The target was a BON domain-containing protein from Sinorhizobium: MILVTHDPSRQNCQGSDSASLIASVRCAIASEVPFDVTNLSYRVLGDSIVIEGNVVKRSDAELIHRIAEDIAGQGRVIMRVGGINH

The starting binder was this nanobody, numbered sequentially along its chain: QVQLVESGGGVVQAGGSLRLSCAASGSDISNYFMAWYRQAPGNVRRLVAAISSRNGNTNYEDSVRGRFTISRDNAENTVSLQMNSLKPEDTAIYYCNVLSVDYDTYSVSSSWGQGTQVTVSS

Backbone model:
Amino acid sequence: MILVTHDPSRQNCQGSDSASLIASVRCAIASEVPFDVTNLSYRVLGDSIVIEGNVVKRSDAELIHRIAEDIAGQGRVIMRVGGINH
Amino acid sequence: QVQLVESGGGVVQAGGSLRLSCAASGSDISNYFMAWYRQAPGNVRRLVAAISSRNGNTNYEDSVRGRFTISRDNAENTVSLQMNSLKPEDTAIYYCNVLSVDYDTYSVSSSWGQGTQVTVSS
């Protein structure tokens, strides 16, 4: 017998989360980049979004930053994403 | 290069319906990320609904799920938002956005419409 379990915390755009800005930015990044971004975390700080974590390349972090600013607005994204290489 | 024109906004009573349309020109947007955002006075612009470019999945802000439907018509190069059971809290300027990522050049191409006002009176 194979048990299938669901993890309700995996629903990014769900529910009681009042930070629809996070949902906006997370959905665009996760949908549109060709590399793994599941290790990134997002939180709201005032009218800005803070993106934290690590990616392999610094150019990948720059791409994330461009997508996020396009959606959230110029100057409304705080990047705390480091490159593992370099 | 992609130009977007929204239409379909207006004034409607609570419980009513509106259909927003976003017509794209300049390029075929059939494989773009497509989204509707809204901005109420004094707030930041926030996602209402989106269609992912890679798998076509839809996502909705929780407060509109079950009432709003995003759809696309690739033959007409348009994205639409059907809004049912409208509430006064849905009052906002609604913006259409399309976005394409080119990983070979690390570039993002996006376009925003100028917005269309939706006003829901009680």
């Amino acid at each position: 017998m194979i048990l299938v379990t669901h993890d309700p915390s995996r629903q990014n755009c769900q529910g009681s989360d009042s930070a629809s800005l996070i949902a906006s930015v997370r959905c665009a990044i996760a949908s549109e980049v060709p590399f793994d971004v599941t290790n990134l975390s997002y939180r709201v700080l005032g009218d800005s979004i803070v993106i934290e974590g690590n990616v392999v390349k610094r150019s990948d972090a720059e791409l994330i930053h461009r997508i996020a600013e396009d959606i959230a607005g110029q100057g409304r994204v705080i990047m705390r994403v480091g490159g593992i290489n370099h | 290069q992609v130009q977007l024109v929204e239409s379909g906004g207006g004034v409607v009573q609570a419980g009513g319906s509106l259909r927003l349309s976003c017509a794209a020109s300049g390029s075929d947007i059939s494989n773009y990320f497509m989204a509707w955002y809204r901005q109420a006075p004094g707030n930041v612009r926030r996602l209402v609904a989106a269609i992912s470019s890679r798998n076509g999945n839809t996502n909705y802000e929780d407060s509109v799920r079950g009432r709003f439907t995003i759809s696309r018509d690739n033959a007409e190069n348009t994205v639409s938002l059907q809004m049912n059971s409208l509430k006064p809290e849905d009052t906002a300027i609604y913006y259409c956005n399309v976005l394409s990522v080119d990983y070979d050049t690390y570039s993002v191409s996006s376009s925003w419409g100028q917005g269309t006002q939706v006003t829901v009176s009680s």

All structures and changes in binding were computed, and none was confirmed by measurement.

The first candidate changed the binder's F to D at position 33 in CDR1 and R to S at position 54 in CDR2, and predicted binding deteriorated sharply. F33 had rested against the target's A28, S31 and E32, while R54 had hydrogen-bonded to the target backbone at S31 and V33. No reliable pose emerged. Trading a ring for a negative charge near the acidic E32 may have hurt, but the mutations were not tested separately.

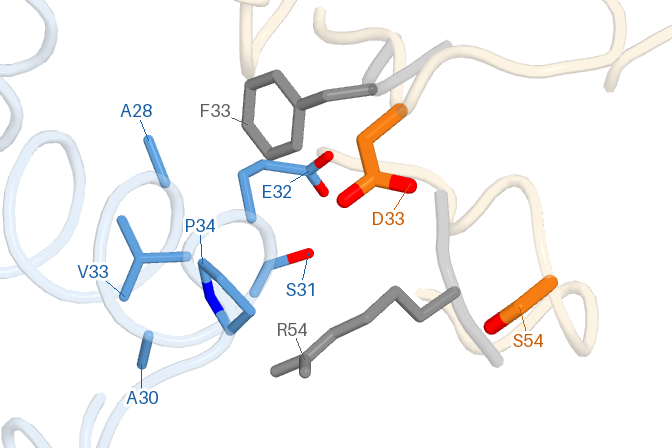
F to D at position 33 and R to S at position 54 on the earlier pose, with old side chains gray, new ones orange and target residues, including S31 and E32, blue. These views use one predicted model apiece and draw its polar contacts as dashes; the text counts only contacts that most of the models share.

With S changed to R at position 110 in CDR3, the binder was predicted to bind less readily. The serine had hydrogen-bonded to the target's D70. Arginine can pair with aspartate, but this candidate could not be placed with confidence, perhaps because the long side chain did not fit.

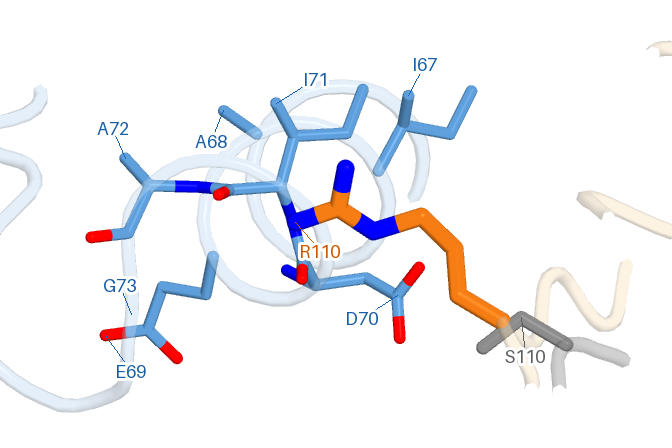
S to R at position 110, laid onto the earlier pose near target D70 and I71.

For L to V at position 99 in CDR3, the computed verdict was severe impairment. Leucine had lain against the target's E32, and valine left the pose uncertain. Its shorter, branched side chain may have lacked the necessary reach.

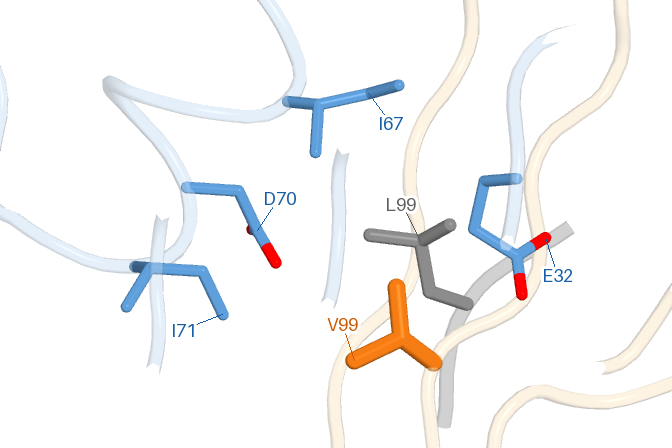
L to V at position 99, with target E32, I67, D70 and I71.

With Y to N at position 106 in CDR3, the binder was predicted to outbind the starting design, and it became the best design so far. Tyrosine had hydrogen-bonded to the target's K57 and S59 and, through its backbone, to R66. Asparagine only leaned on S59. Elsewhere, binder R54 gained contact with target P34, and binder Y103 bonded to target K57. The smaller residue may have let other side chains settle, though its own contacts did not explain the gain.

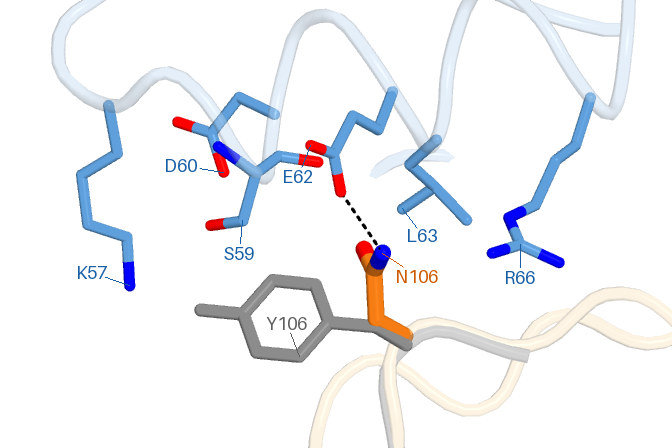
Y to N at position 106, with target K57, S59 and R66.

Together, F to Y at position 33 and Y to R at position 103 in CDR3 were a predicted gain for binding, and both were carried forward. Y33 kept the old ring's contacts and also reached the target's C27. Y103 had touched target P34, F35 and L63 and bonded to K57 and D60. Of these, R103 kept only P34, but it formed a salt bridge with target E32 and a hydrogen bond to that residue's backbone. This charge pairing plausibly helped offset hydrogen bonds lost at binder L47 and S52, although neither mutation could be credited alone.

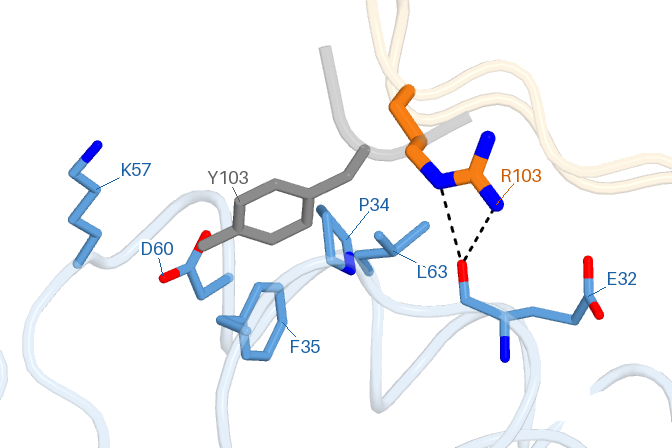
Y to R at position 103, with target E32, P34, K57 and D60.

After S to G at position 53 in CDR2, the binder showed a computed gain in affinity, making it the best design so far. Glycine gave up serine's side-chain hydrogen bond to target E32 but kept the backbone one. Next door, binder S52 picked up a bond to E32, and R54 regained contact with target P34. Removing the side chain probably let the loop fit more comfortably.

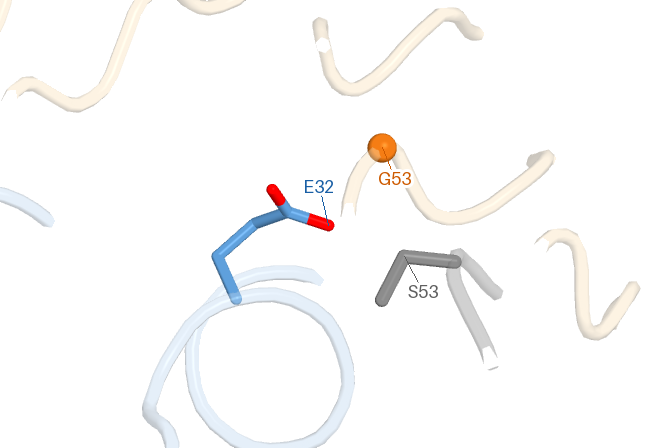
S to G at position 53, with target E32.

For the candidate with G to S at position 53 and N to Y at position 106, modelled binding deteriorated greatly. The restored serine bonded to target E32, and the tyrosine lay against target F35, S59, D60 and L63, with a hydrogen bond to D60. However, binder S52 lost its bonds to target S31 and E32. The result agreed with the earlier single mutations: richer contacts at the mutated positions need not make a better interface.

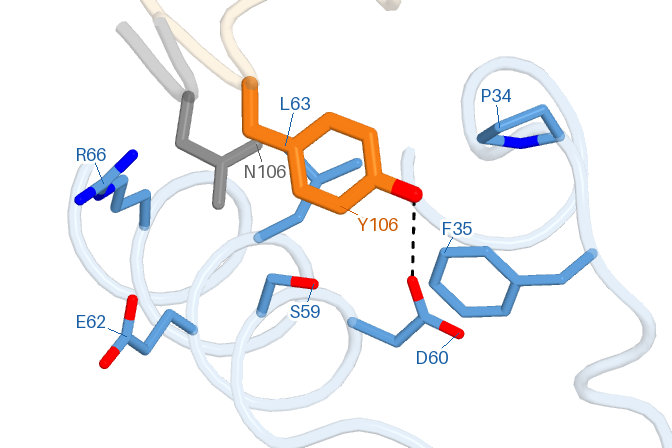
N to Y at position 106, with target F35, S59, D60 and L63.

Carrying Y to S at position 33, the binder was expected to bind far less readily. Tyrosine had covered the target helix at C27, A28, S31 and E32, and no dependable pose was found without it. Serine also has a hydroxyl, so the broad ring was probably what mattered.

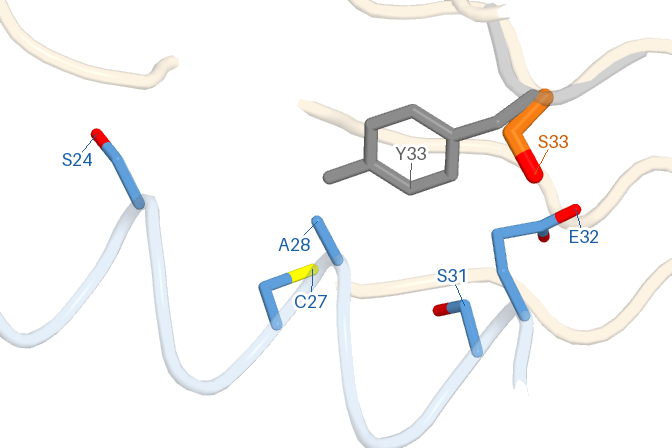
Y to S at position 33, laid onto the earlier pose near target C27, A28, S31 and E32.

When G to K at position 53 was introduced, the prediction was a large impairment. Glycine's backbone had bonded to target E32, whereas the lysine candidate had no convincing placement. A positive charge might seem suited to that glutamate, but room or backbone flexibility apparently counted for more.

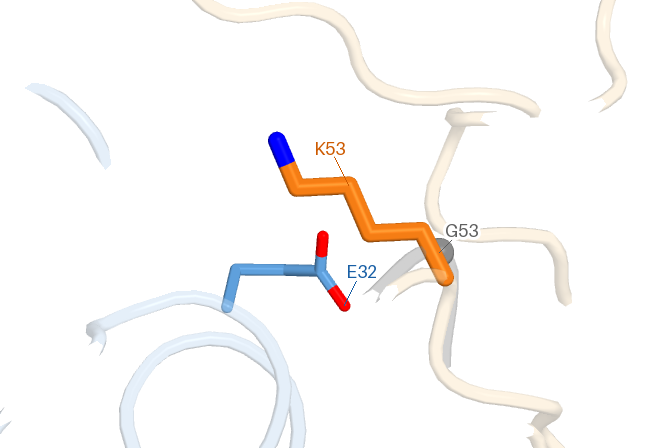
G to K at position 53, laid onto the earlier pose beside target E32.

With R to T at position 54 and S to E at position 110, the binder was predicted to fall far short of the best design so far. R54 had stretched along target E32, V33 and P34, bonding to the V33 backbone, while threonine only grazed S31 and E32. At binder position 110, a hydrogen bond to target D70 gave way to a negative charge beside that aspartate. Both lost packing and repulsion could have contributed.

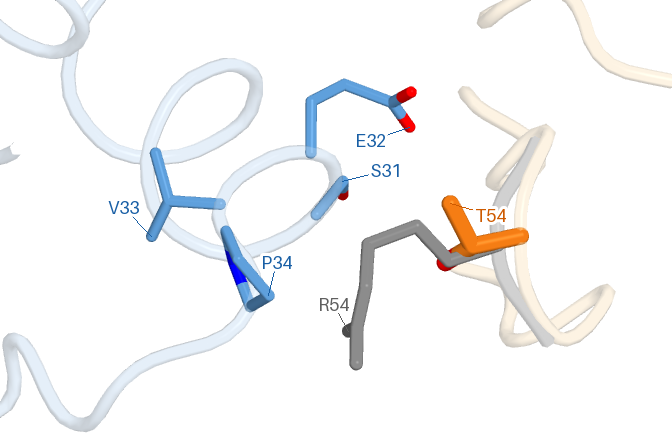
R to T at position 54, with target S31, E32, V33 and P34.

Combining R to L at position 103 with S to G at position 110 was a loss for predicted binding. Leucine still touched target P34 but could not supply arginine's salt bridge or hydrogen bond to E32. G110 held on to target D70 through its own backbone. The missing charge pair was a plausible cause, though a cost from the glycine could not be excluded.

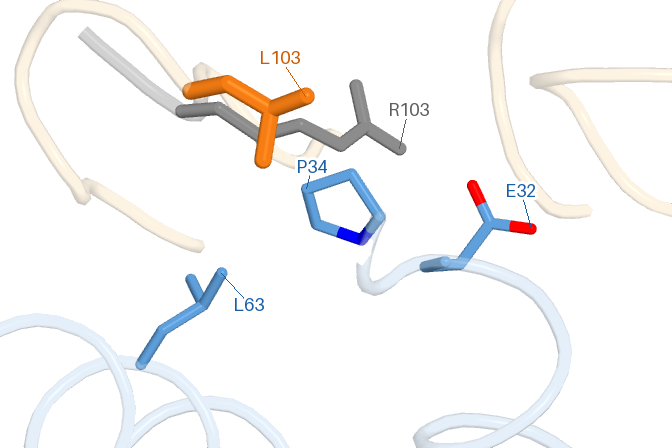
R to L at position 103, with target E32, P34 and L63.

After G to L at position 53, the binder showed a large loss in computed affinity. The backbone bond to target E32 disappeared, leucine found no stable partner, and the binder shifted on the target. A new salt bridge from binder R54 to E32 did not make up the difference. As with serine and lysine, this position seemed better off without a side chain.

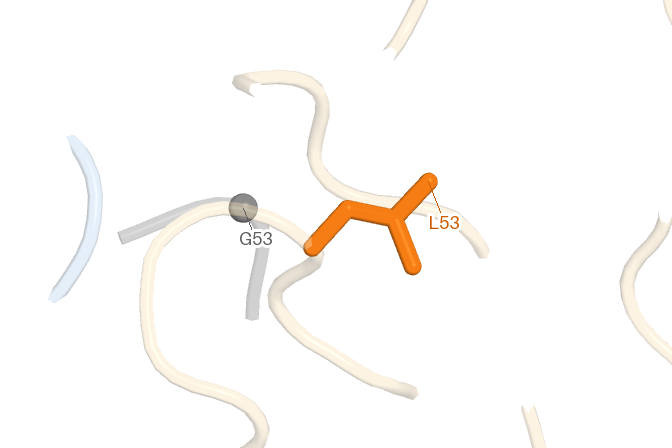
G to L at position 53, with the old binder laid onto the new pose and no target residue near enough to draw.

For Y to A at position 33 with N to D at position 59 in CDR2, predicted binding fell steeply. Both original residues had touched target C27, with the tyrosine extending along the helix to E32. The new pose was unresolved. Losing the ring fitted the earlier serine result, but the aspartate's share was unknown.

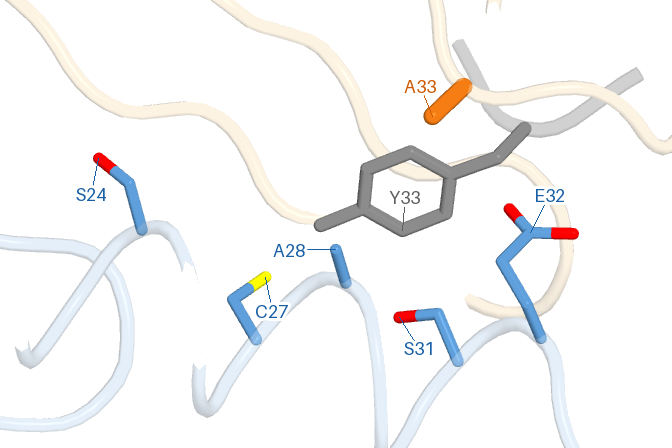
Y to A at position 33, with target C27, A28, S31 and E32.

With S changed to D at position 52 in CDR2, the binder was predicted to bind much less readily. Serine had hydrogen-bonded to target E32 and the backbone of S31. Aspartate bonded only to S31, the pose moved, and binder G53 lost its hold on E32. Repulsion between the acidic side chains was a likely reason.

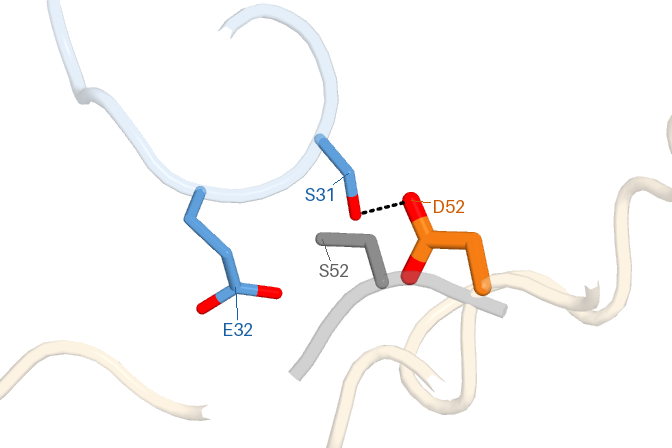
S to D at position 52, with target S31 and E32.

The computed verdict on V to T at position 101 in CDR3 was impairment. Valine had sat against target E32 and I67, and threonine kept only I67. Binder R103 also lost its salt bridge and hydrogen bond to E32, and binder N106 its bond to the target's S59 backbone. Swapping a methyl for a hydroxyl may have unsettled the packing that positioned the loop.

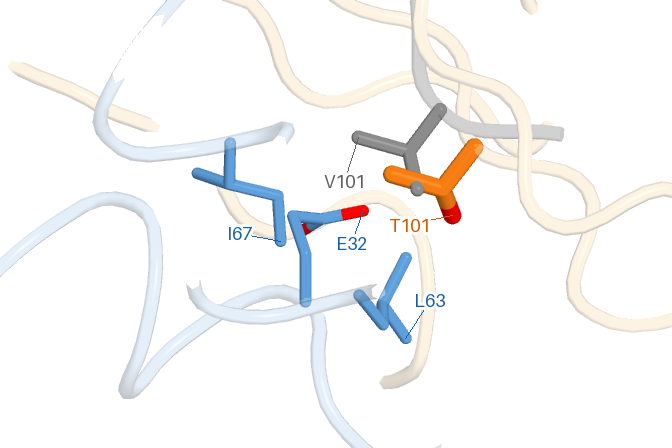
V to T at position 101, with target E32, L63 and I67.

With Y to K at position 33, the binder was predicted to underperform the best design so far by a wide margin. No trustworthy pose remained. Although lysine could in principle pair with target E32, its flexible chain was probably a poor substitute for a ring lying across C27, A28 and S31.

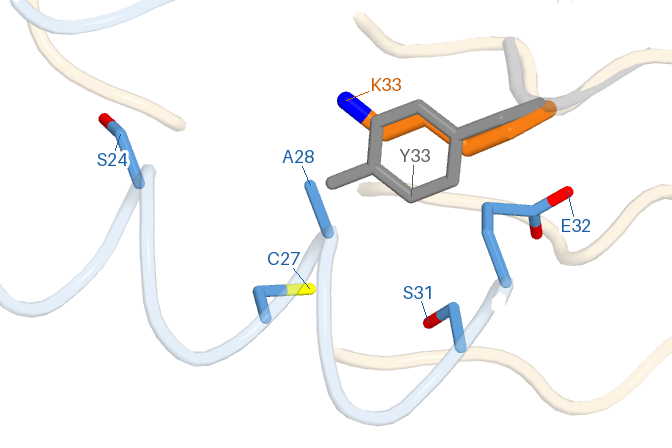
Y to K at position 33, laid onto the earlier pose near target C27, A28, S31 and E32.

The best design overall carried F to Y at position 33, S to G at position 53, Y to R at position 103 and Y to N at position 106. Its interface was modelled with confidence, and it was predicted to bind far better than the starting design.

Its sequence was: QVQLVESGGGVVQAGGSLRLSCAASGSDISNYYMAWYRQAPGNVRRLVAAISGRNGNTNYEDSVRGRFTISRDNAENTVSLQMNSLKPEDTAIYYCNVLSVDRDTNSVSSSWGQGTQVTVSS

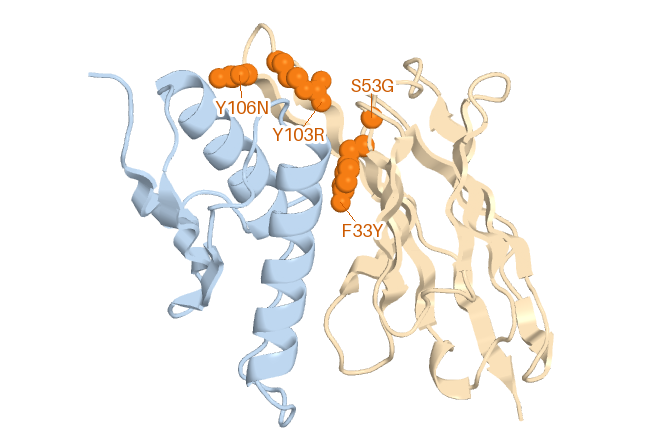
The whole final complex, with the target pale blue, the binder pale orange and side chains that differ from the start as orange spheres.

The predictions favored a binder that surrounded the target's E32 and covered the helix leading up to it. On the binder, that meant an aromatic ring at position 33, a small neutral hydrogen-bonding residue at 52 and glycine at 53. Arginines at 54 and 103 supplied backbone contacts and, from 103, a salt bridge, although both were only ever changed alongside another position.

Along the target helix from S59 to D70, the predictions preferred the binder's hydrophobic L99 and V101, asparagine over tyrosine at 106, and serine at 110 to bond with D70. Binder framework residues Y37 and V44 to L47 also touched the target between S16 and C27, and V108 in CDR3 lay against target R66, I67 and D70, but none of these was varied. The binder changes to avoid, by these predictions, were removing the ring at 33, adding a side chain at 53, shortening 99, making 101 polar, putting a long side chain at 110, and placing negative charge near the target's E32 or D70.